# A nanobody against a HicB-like antitoxin

An arginine sits on a strand of the target, a HicB-like antitoxin domain protein from Eubacteriales, offering backbone hydrogen bonds to the nanobody's CDR1 and CDR3. Beside it lies a helix bearing phenylalanines and glutamates.

Target: MSLRFEEFLSPLPTGGLEGEIKVGIRVQVHEDTEDGGFYAVTPDVPGCASRGSTKEEAVENFKEAIRFFLIENAH

Starting nanobody: DVQLVESGGGLVHPGGSLRLSCAASGRTSSIYAMGWFRQAPGKDREFVAAINLLDGSTYYADSVQGRFTISRDNDKNSVYLQMNSLKPEDTAVYYCAASNIFFGPELEEIYRYWGRGTQVTVSS

Predicted complex (target, then binder):
């Protein structure tokens, strides 16, 4: 699945560009009513997911999963 | 926090079997994956097997595929490693590990919680 990129770029006086490129990664957080806790999943990065005791923890752990994905795929 | 306790290690002859257990306690509702790693003398710790606690999917190192089976208890607080057709090369300290995330279950770096290990020795 392709990642969604957004460009926040401005012209430089030299004719170049500067700014930010942001990637959007969708996350859905669900309560695990059977085993307790919360889990986070994404349609954008297959194989990345996380759990936590709270929704906030699941999201923080999800960001960590994304960091590992990026590191393992950097060249 | 999460604590992991391994059991079931020991001495066995080549071709034999052992079953390792890992009991998790504490904040176990925050755990997404559990797995087994091993370290033989003079070698780096290596991935053996992992299980996704949410959907039950299993993952194995090539060297143990078809001989080892990872499984979980119904309450998902314990995992087991059934080791069949054991070889001298399987001799190692076996560590249970757990992670809050599921990405690259073979990657040692994703596992935040570790047991103290249990010795498995395969010798004539």
């Amino acid at each position: 699945m392709s990642l969604r990129f957004e460009e926040f770029l401005s012209p430089l006086p030299t004719g170049g560009l500067e700014g930010e490129i942001k990637v959007g990664i969708r996350v859905q957080v669900h309560e695990d009513t059977e085993d307790g806790g919360f889990y986070a999943v994404t349609p954008d990065v297959p194989g990345c997911a996380s759990r936590g005791s709270t929704k906030e923890e699941a999201v923080e752990n999800f960001k960590e999963a994304i960091r590992f994905f990026l590191i393992e795929n950097a060249h | 926090d999460v604590q992991l306790v391994e059991s079931g290690g020991g001495l066995v002859h080549p071709g034999g079997s052992l079953r390792l257990s890992c009991a998790a306690s504490g904040r176990t509702s925050s755990i997404y994956a559990m797995g087994w790693f091993r370290q033989a003398p003079g070698k780096d710790r290596e991935f053996v097997a992992a299980i996704n606690l949410l959907d039950g999917s299993t993952y194995y190192a090539d060297s143990v595929q078809g001989r080892f089976t990872i499984s979980r208890d119904n309450d998902k607080n314990s995992v087991y490693l059934q080791m069949n057709s054991l070889k001298p090369e399987d001799t190692a300290v076996y560590y249970c590990a757990a992670s809050n995330i599921f990405f690259g279950p073979e990657l040692e770096e994703i596992y935040r919680y570790w047991g103290r290990g249990t010795q498995v020795t395969v010798s004539s």

All structures and effects here are computed predictions, judged at the interface, and none is measured. Numbering runs sequentially along each chain, not by an antibody scheme. Substitutions are always in the nanobody, and the starting design is the first lead.

## Variant 1

p.Ile31Leu/p.Asn100Leu/p.Leu107Val alters both CDR1 and CDR3. Ile31 and Asn100 make backbone hydrogen bonds with target Arg51, while Asn100 also touches target Asn61 and Leu107 meets target Glu72. Computed binding goes down, and no reliable pose emerges. Leucine may suit the polar surroundings of position 100 poorly.

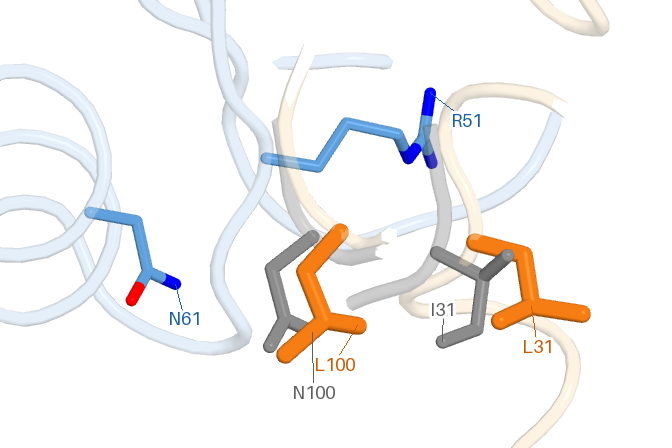
p.Asn100Leu/p.Ile31Leu near Arg51 and Asn61, with old side chains gray, new ones orange and target residues blue. Each close-up shows one of several predicted models, with close polar atoms joined by dashes; a bond that most other predictions lack is treated as absent in the text.

## Variant 2

In p.Phe103Leu/p.Glu109Gln, Phe103 starts against target Cys48, Phe68, Phe69 and Glu72, and Glu109 against Phe68, close to Glu72's like charge. The pair is predicted to destabilize the complex, leaving its geometry uncertain. Losing the ring may cost more than relieving the repulsion gains.

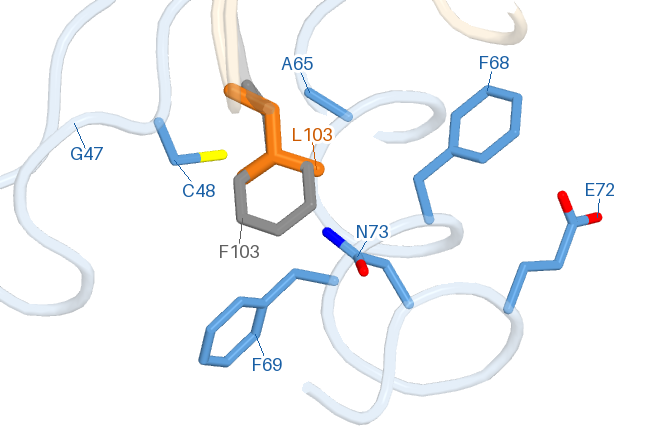
p.Phe103Leu with target Cys48, Phe68, Phe69 and Glu72.

## Variant 3

p.Tyr32Arg/p.Ile101Pro replaces a CDR1 tyrosine lying on target Ala49, Ser50 and Arg51, and an isoleucine on helical Asn61, Ala65 and Phe68. Computed binding falls sharply, without a trustworthy pose. Arginine would bring positive charge toward Arg51, and proline could distort CDR3.

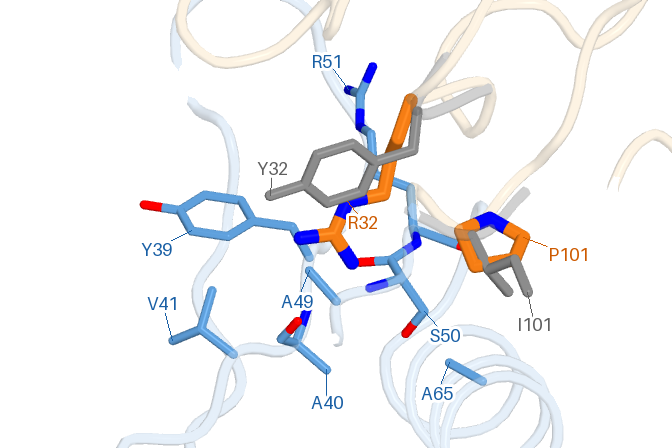
p.Ile101Pro/p.Tyr32Arg, laid onto the earlier design's pose, near target Ala49, Arg51 and Ala65.

## Variant 4

Next comes p.Ser29Lys/p.Leu54Phe/p.Arg112Ile. Ser29 makes a backbone hydrogen bond with target Arg51, Leu54 in CDR2 rests on target Tyr39, and Arg112 grazes target Asn61. Computed binding declines, and the docking is unresolved. Lysine near Arg51 is one possible cause.

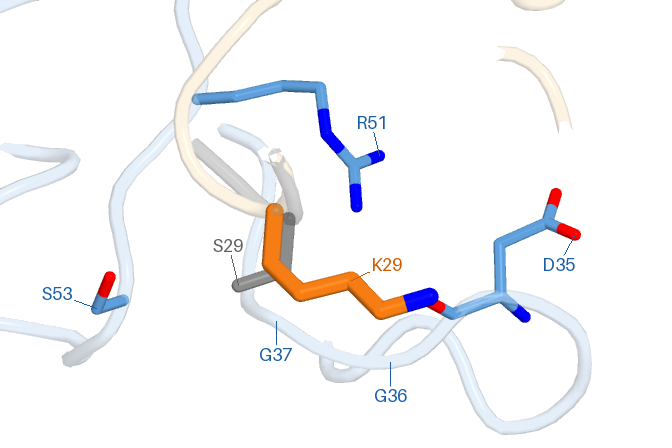
p.Ser29Lys beside target Asp35, Arg51 and Ser53.

## Variant 5

p.Tyr32Ser/p.Phe102Met/p.Phe103Tyr changes three aromatics: Tyr32 on the target strand, Phe102, whose backbone pairs with target Ala49, and Phe103 against the helix. Computed binding goes up, making this the current lead.

Ser32 hydrogen-bonds to the backbone of target Arg51. Met102 keeps the pairing and packs against Ala49, while Tyr103 retains the ring contacts and hydrogen-bonds to target Asn73. Arg27 also reaches target Ser53, and Ile101 reaches target Glu64. A smaller residue 32 may let the loops settle better, though no substitution is tested alone.

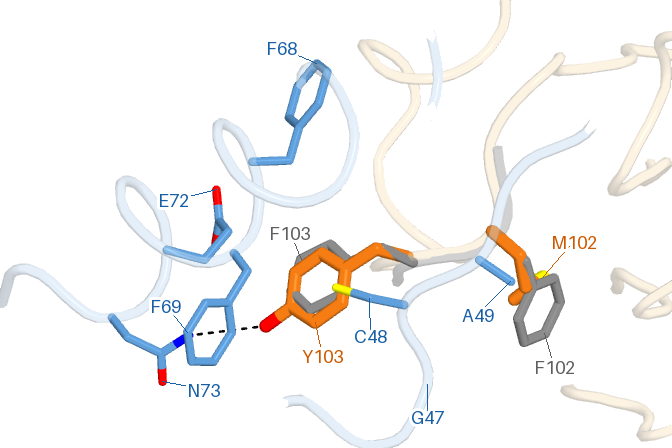
p.Phe103Tyr/p.Phe102Met with target Ala49, Phe68, Phe69 and Asn73.

## Variant 6

With p.Met102Lys/p.Leu107Asn, the residues replaced are those on target Ala49 and Glu72, respectively. The complex is predicted to be strongly destabilized, and no clear pose remains. Both swaps trade nonpolar packing for groups that are probably costly to bury.

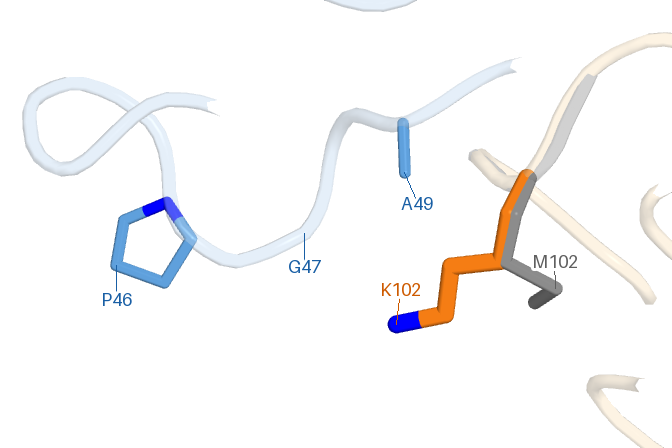
p.Met102Lys near target Pro46, Gly47 and Ala49.

## Variant 7

p.Ser30Ala/p.Ser32Trp/p.Leu107Met involves Ser30 on target Gly52, Ser32 on target Ser50 and Arg51, and Leu107 on target Glu72. Computed binding drops steeply, with no dependable placement. Tyrosine fitted at position 32, but the broader tryptophan may not.

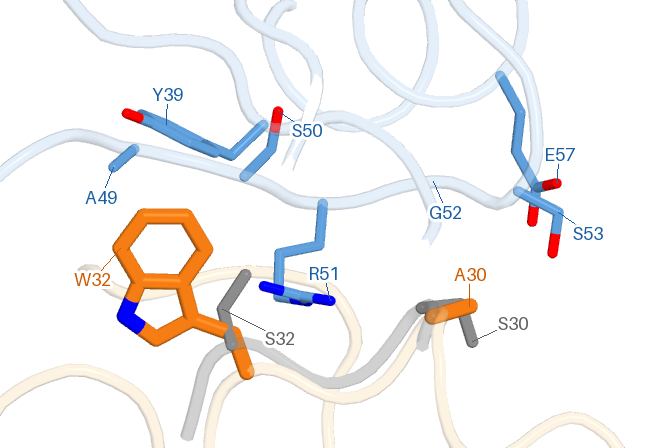
p.Ser32Trp/p.Ser30Ala along target Ser50, Arg51 and Gly52.

## Variant 8

Arg27 in CDR1 forms a salt bridge with target Glu57 and a hydrogen bond with Ser53. p.Arg27Asp/p.Ser29Asp/p.Leu107Ala changes it along with Ser29, at target Arg51, and Leu107, at target Glu72. Computed binding goes down and the pose is doubtful. Reversing the charge at 27 plausibly turns attraction into repulsion.

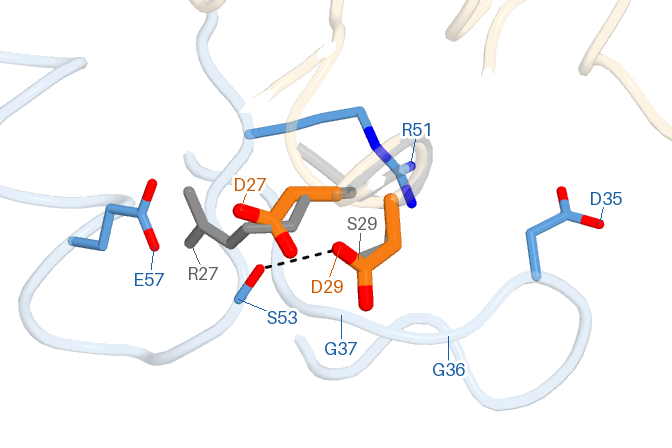
p.Ser29Asp/p.Arg27Asp near target Arg51, Ser53 and Glu57.

## Variant 9

p.Ile31Trp/p.Ile101Lys replaces Ile31, backbone-bonded to target Arg51, and Ile101, which covers target Asn61, Glu64, Ala65 and Phe68. A large destabilization is predicted, with no settled arrangement. Tryptophan may crowd CDR1, and lysine likely fits the Ala65 and Phe68 surface badly despite the nearby glutamate.

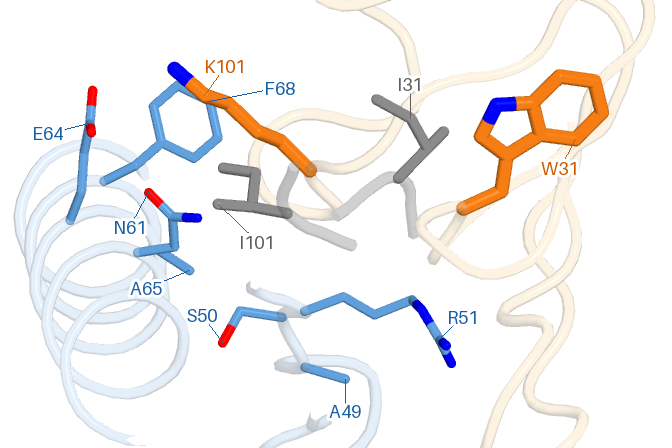
p.Ile101Lys/p.Ile31Trp with target Arg51, Glu64, Ala65 and Phe68.

## Variant 10

In p.Ser29Gln/p.Ser30Glu/p.Asn100Asp/p.Glu109Leu, the outgoing serines contact target Arg51 and Gly52, Asn100 contacts Arg51 and Asn61, and Glu109 contacts Phe68. Computed binding goes far down, and the nanobody cannot be placed with confidence. New acids at 30 and 100 might repel target Glu57.

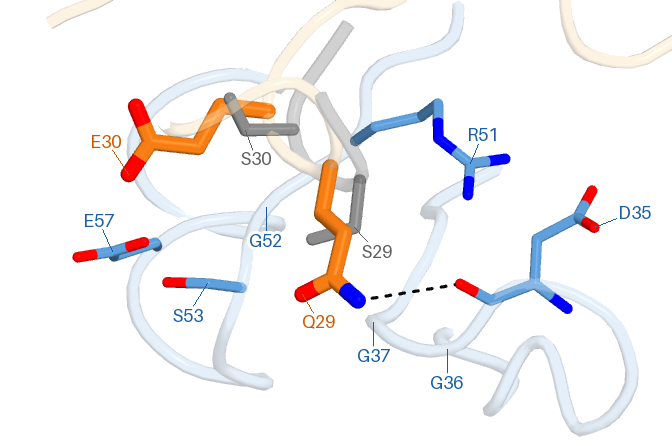
p.Ser29Gln/p.Ser30Glu near target Arg51, Gly52 and Glu57.

## Variant 11

p.Arg27His/p.Asn100Tyr/p.Glu109Tyr puts rings in place of Arg27, at target Glu57 and Ser53, Asn100, at Arg51 and Asn61, and Glu109, at Phe68. This is predicted to destabilize the complex greatly, leaving no credible pose. Mostly neutral histidine would replace the salt bridge poorly, and tyrosine may overfill position 100.

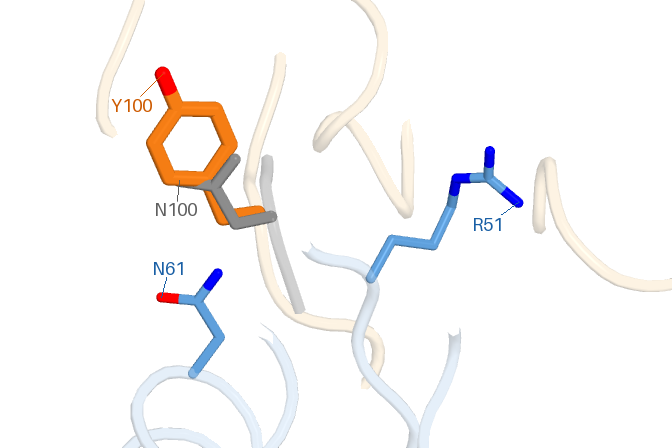
p.Asn100Tyr with target Arg51 and Asn61.

## Variant 12

p.Ser29Asp/p.Ser32Ala changes two serines hydrogen-bonded to target Arg51, with Ser32 also touching Ser50. Computed binding rises markedly, and this becomes the current lead.

Asp29 keeps the backbone bond, packs against target Gly36, Gly37 and Ser53, and hydrogen-bonds to Ser53. Ala32 keeps the packing without the hydroxyl's bond, which thus appears dispensable. The added contacts of Asp29 may explain the gain, suggesting that variant 8 suffered from its other substitutions.

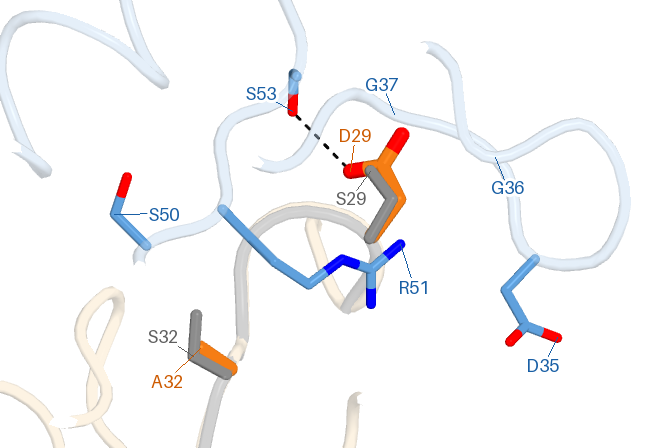
p.Ser29Asp/p.Ser32Ala with target Gly36, Gly37, Arg51 and Ser53.

## Variant 13

p.Asn100Glu/p.Tyr103Asn alters Asn100, at target Arg51 and Asn61, and Tyr103, on the Phe68 and Phe69 patch and bonded to Asn73. Computed binding plunges, and the model offers no firm pose. Asparagine probably cannot fill the ring's space, and glutamate may be unwelcome near the acidic helix.

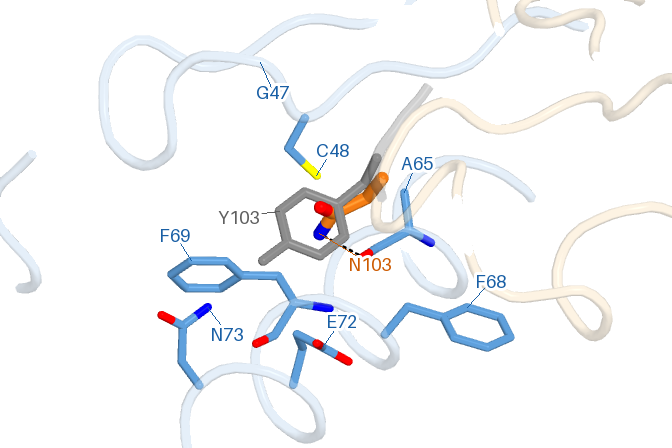
p.Tyr103Asn facing target Cys48, Phe68, Phe69 and Asn73.

## Variant 14

p.Asp29Ser/p.Asn100Gln/p.Met102Phe/p.Tyr103Phe restores three starting residues and lengthens Asn100, the neighbor of target Arg51 and Asn61. Asp29 holds target Ser53 and the glycines, Met102 touches Ala49, and Tyr103 bonds to Asn73. The combination is predicted to destabilize the complex.

Gln100 keeps its contacts and adds a hydrogen bond to target Glu57. However, Ser29 retains only its backbone bond, the Ala49 packing and Asn73 bond vanish, and Glu109 again approaches target Glu72. Losing Asp29 is a plausible cause.

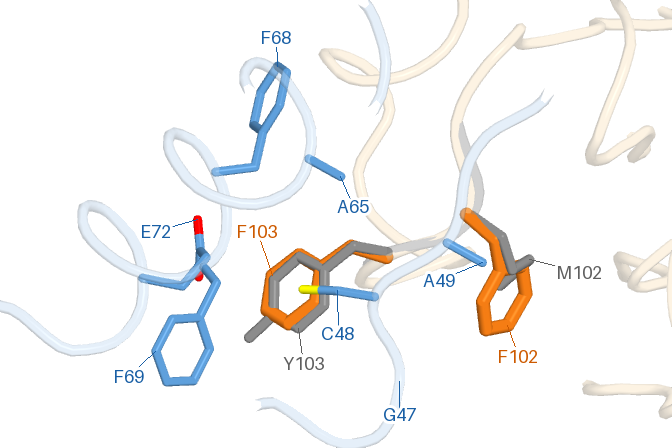
p.Tyr103Phe/p.Met102Phe near target Ala49, Phe68 and Phe69.

## Variant 15

p.Leu54Ile/p.Met102Phe/p.Tyr103Phe/p.Gly104Asn repeats those two CDR3 reversions, at target Ala49 and the aromatic patch. Leu54 currently touches target Tyr39 and Arg51, and Gly104 has no stable partner. Up goes computed binding, giving a new current lead.

Ile54 spreads over target Tyr39, Ala49, Ser50 and Arg51. Phe102 touches target Gly47, Phe103 keeps the ring packing, Asn104 brushes target Gly47 and Glu72, and Leu107 leaves Glu72. Branched isoleucine may fit the strand surface better. The phenylalanines now look unlikely to explain variant 14's decline.

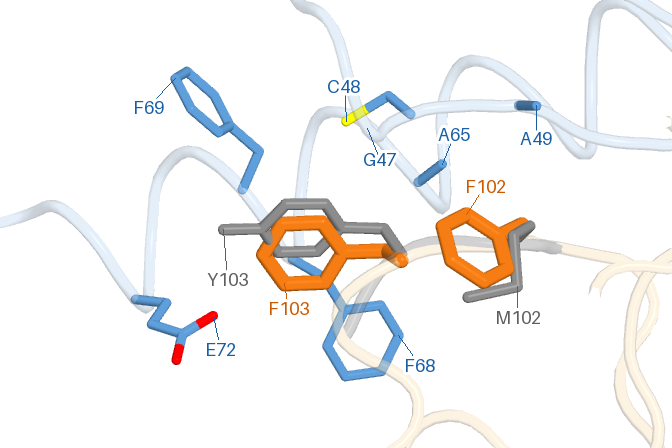
p.Tyr103Phe/p.Met102Phe with target Gly47, Cys48, Ala49 and Phe68.

## Variant 16

p.Met34Val/p.Arg112Lys changes two residues with no persistent target contact. Computed binding is essentially unchanged, and the current lead stays. Neither replacement engages the target, which probably explains the indifference.

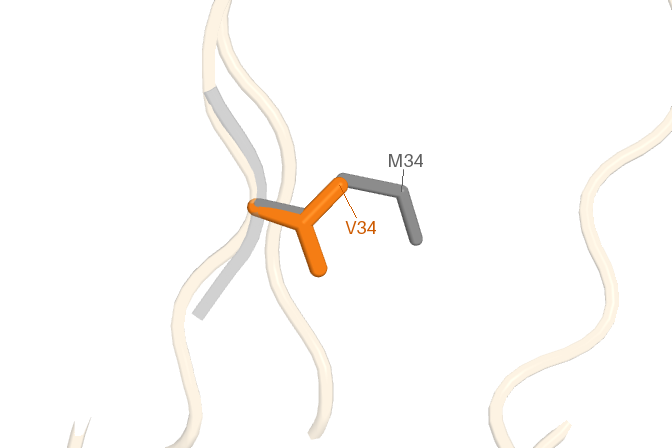
p.Met34Val, with no target residue close enough to draw.

## The resulting design

Variant 15 is the overall best, with a confidently modelled interface and computed binding far above the start. Its net changes are p.Ser29Asp/p.Tyr32Ala/p.Leu54Ile/p.Gly104Asn.

Final nanobody: DVQLVESGGGLVHPGGSLRLSCAASGRTDSIAAMGWFRQAPGKDREFVAAINLIDGSTYYADSVQGRFTISRDNDKNSVYLQMNSLKPEDTAVYYCAASNIFFNPELEEIYRYWGRGTQVTVSS

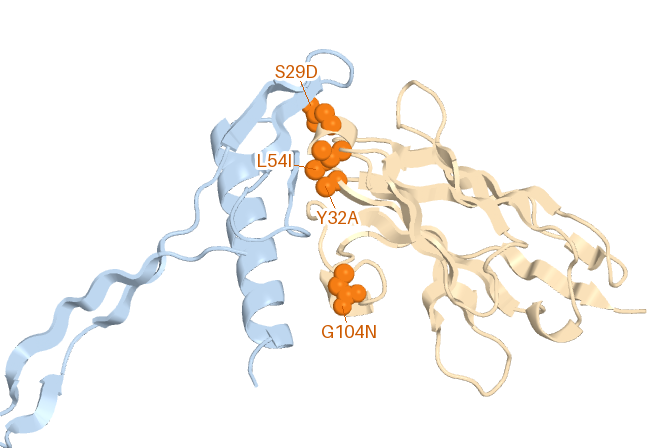
The final complex, target pale blue and nanobody pale orange, with side chains that differ from the start as orange spheres.

## What this target wants

The predictions favor backbone hydrogen bonds from nanobody positions 29, 31 and 100 to target Arg51, and from 102 to target Ala49. Around these they favor aspartate at 29, a small residue at 32, isoleucine at 54, a neutral amide at 100 and a nonpolar side chain at 102.

The target's helix appears to want isoleucine at 101 and an aromatic ring at 103, with nanobody Glu109 and Ile110 also covering target Phe68. Salt bridges from Arg27 to target Glu57 and from framework Lys76 to target Asp35 persist, although Lys76 is never varied.

The predictions disfavor losing the charge at 27 or the ring at 103, tryptophan at 31 or 32, acids or large hydrophobes at 100, proline at 101, and positive charge at 29, 32, 101 or 102. Each warning comes from combined substitutions, so blame on any one position remains an inference.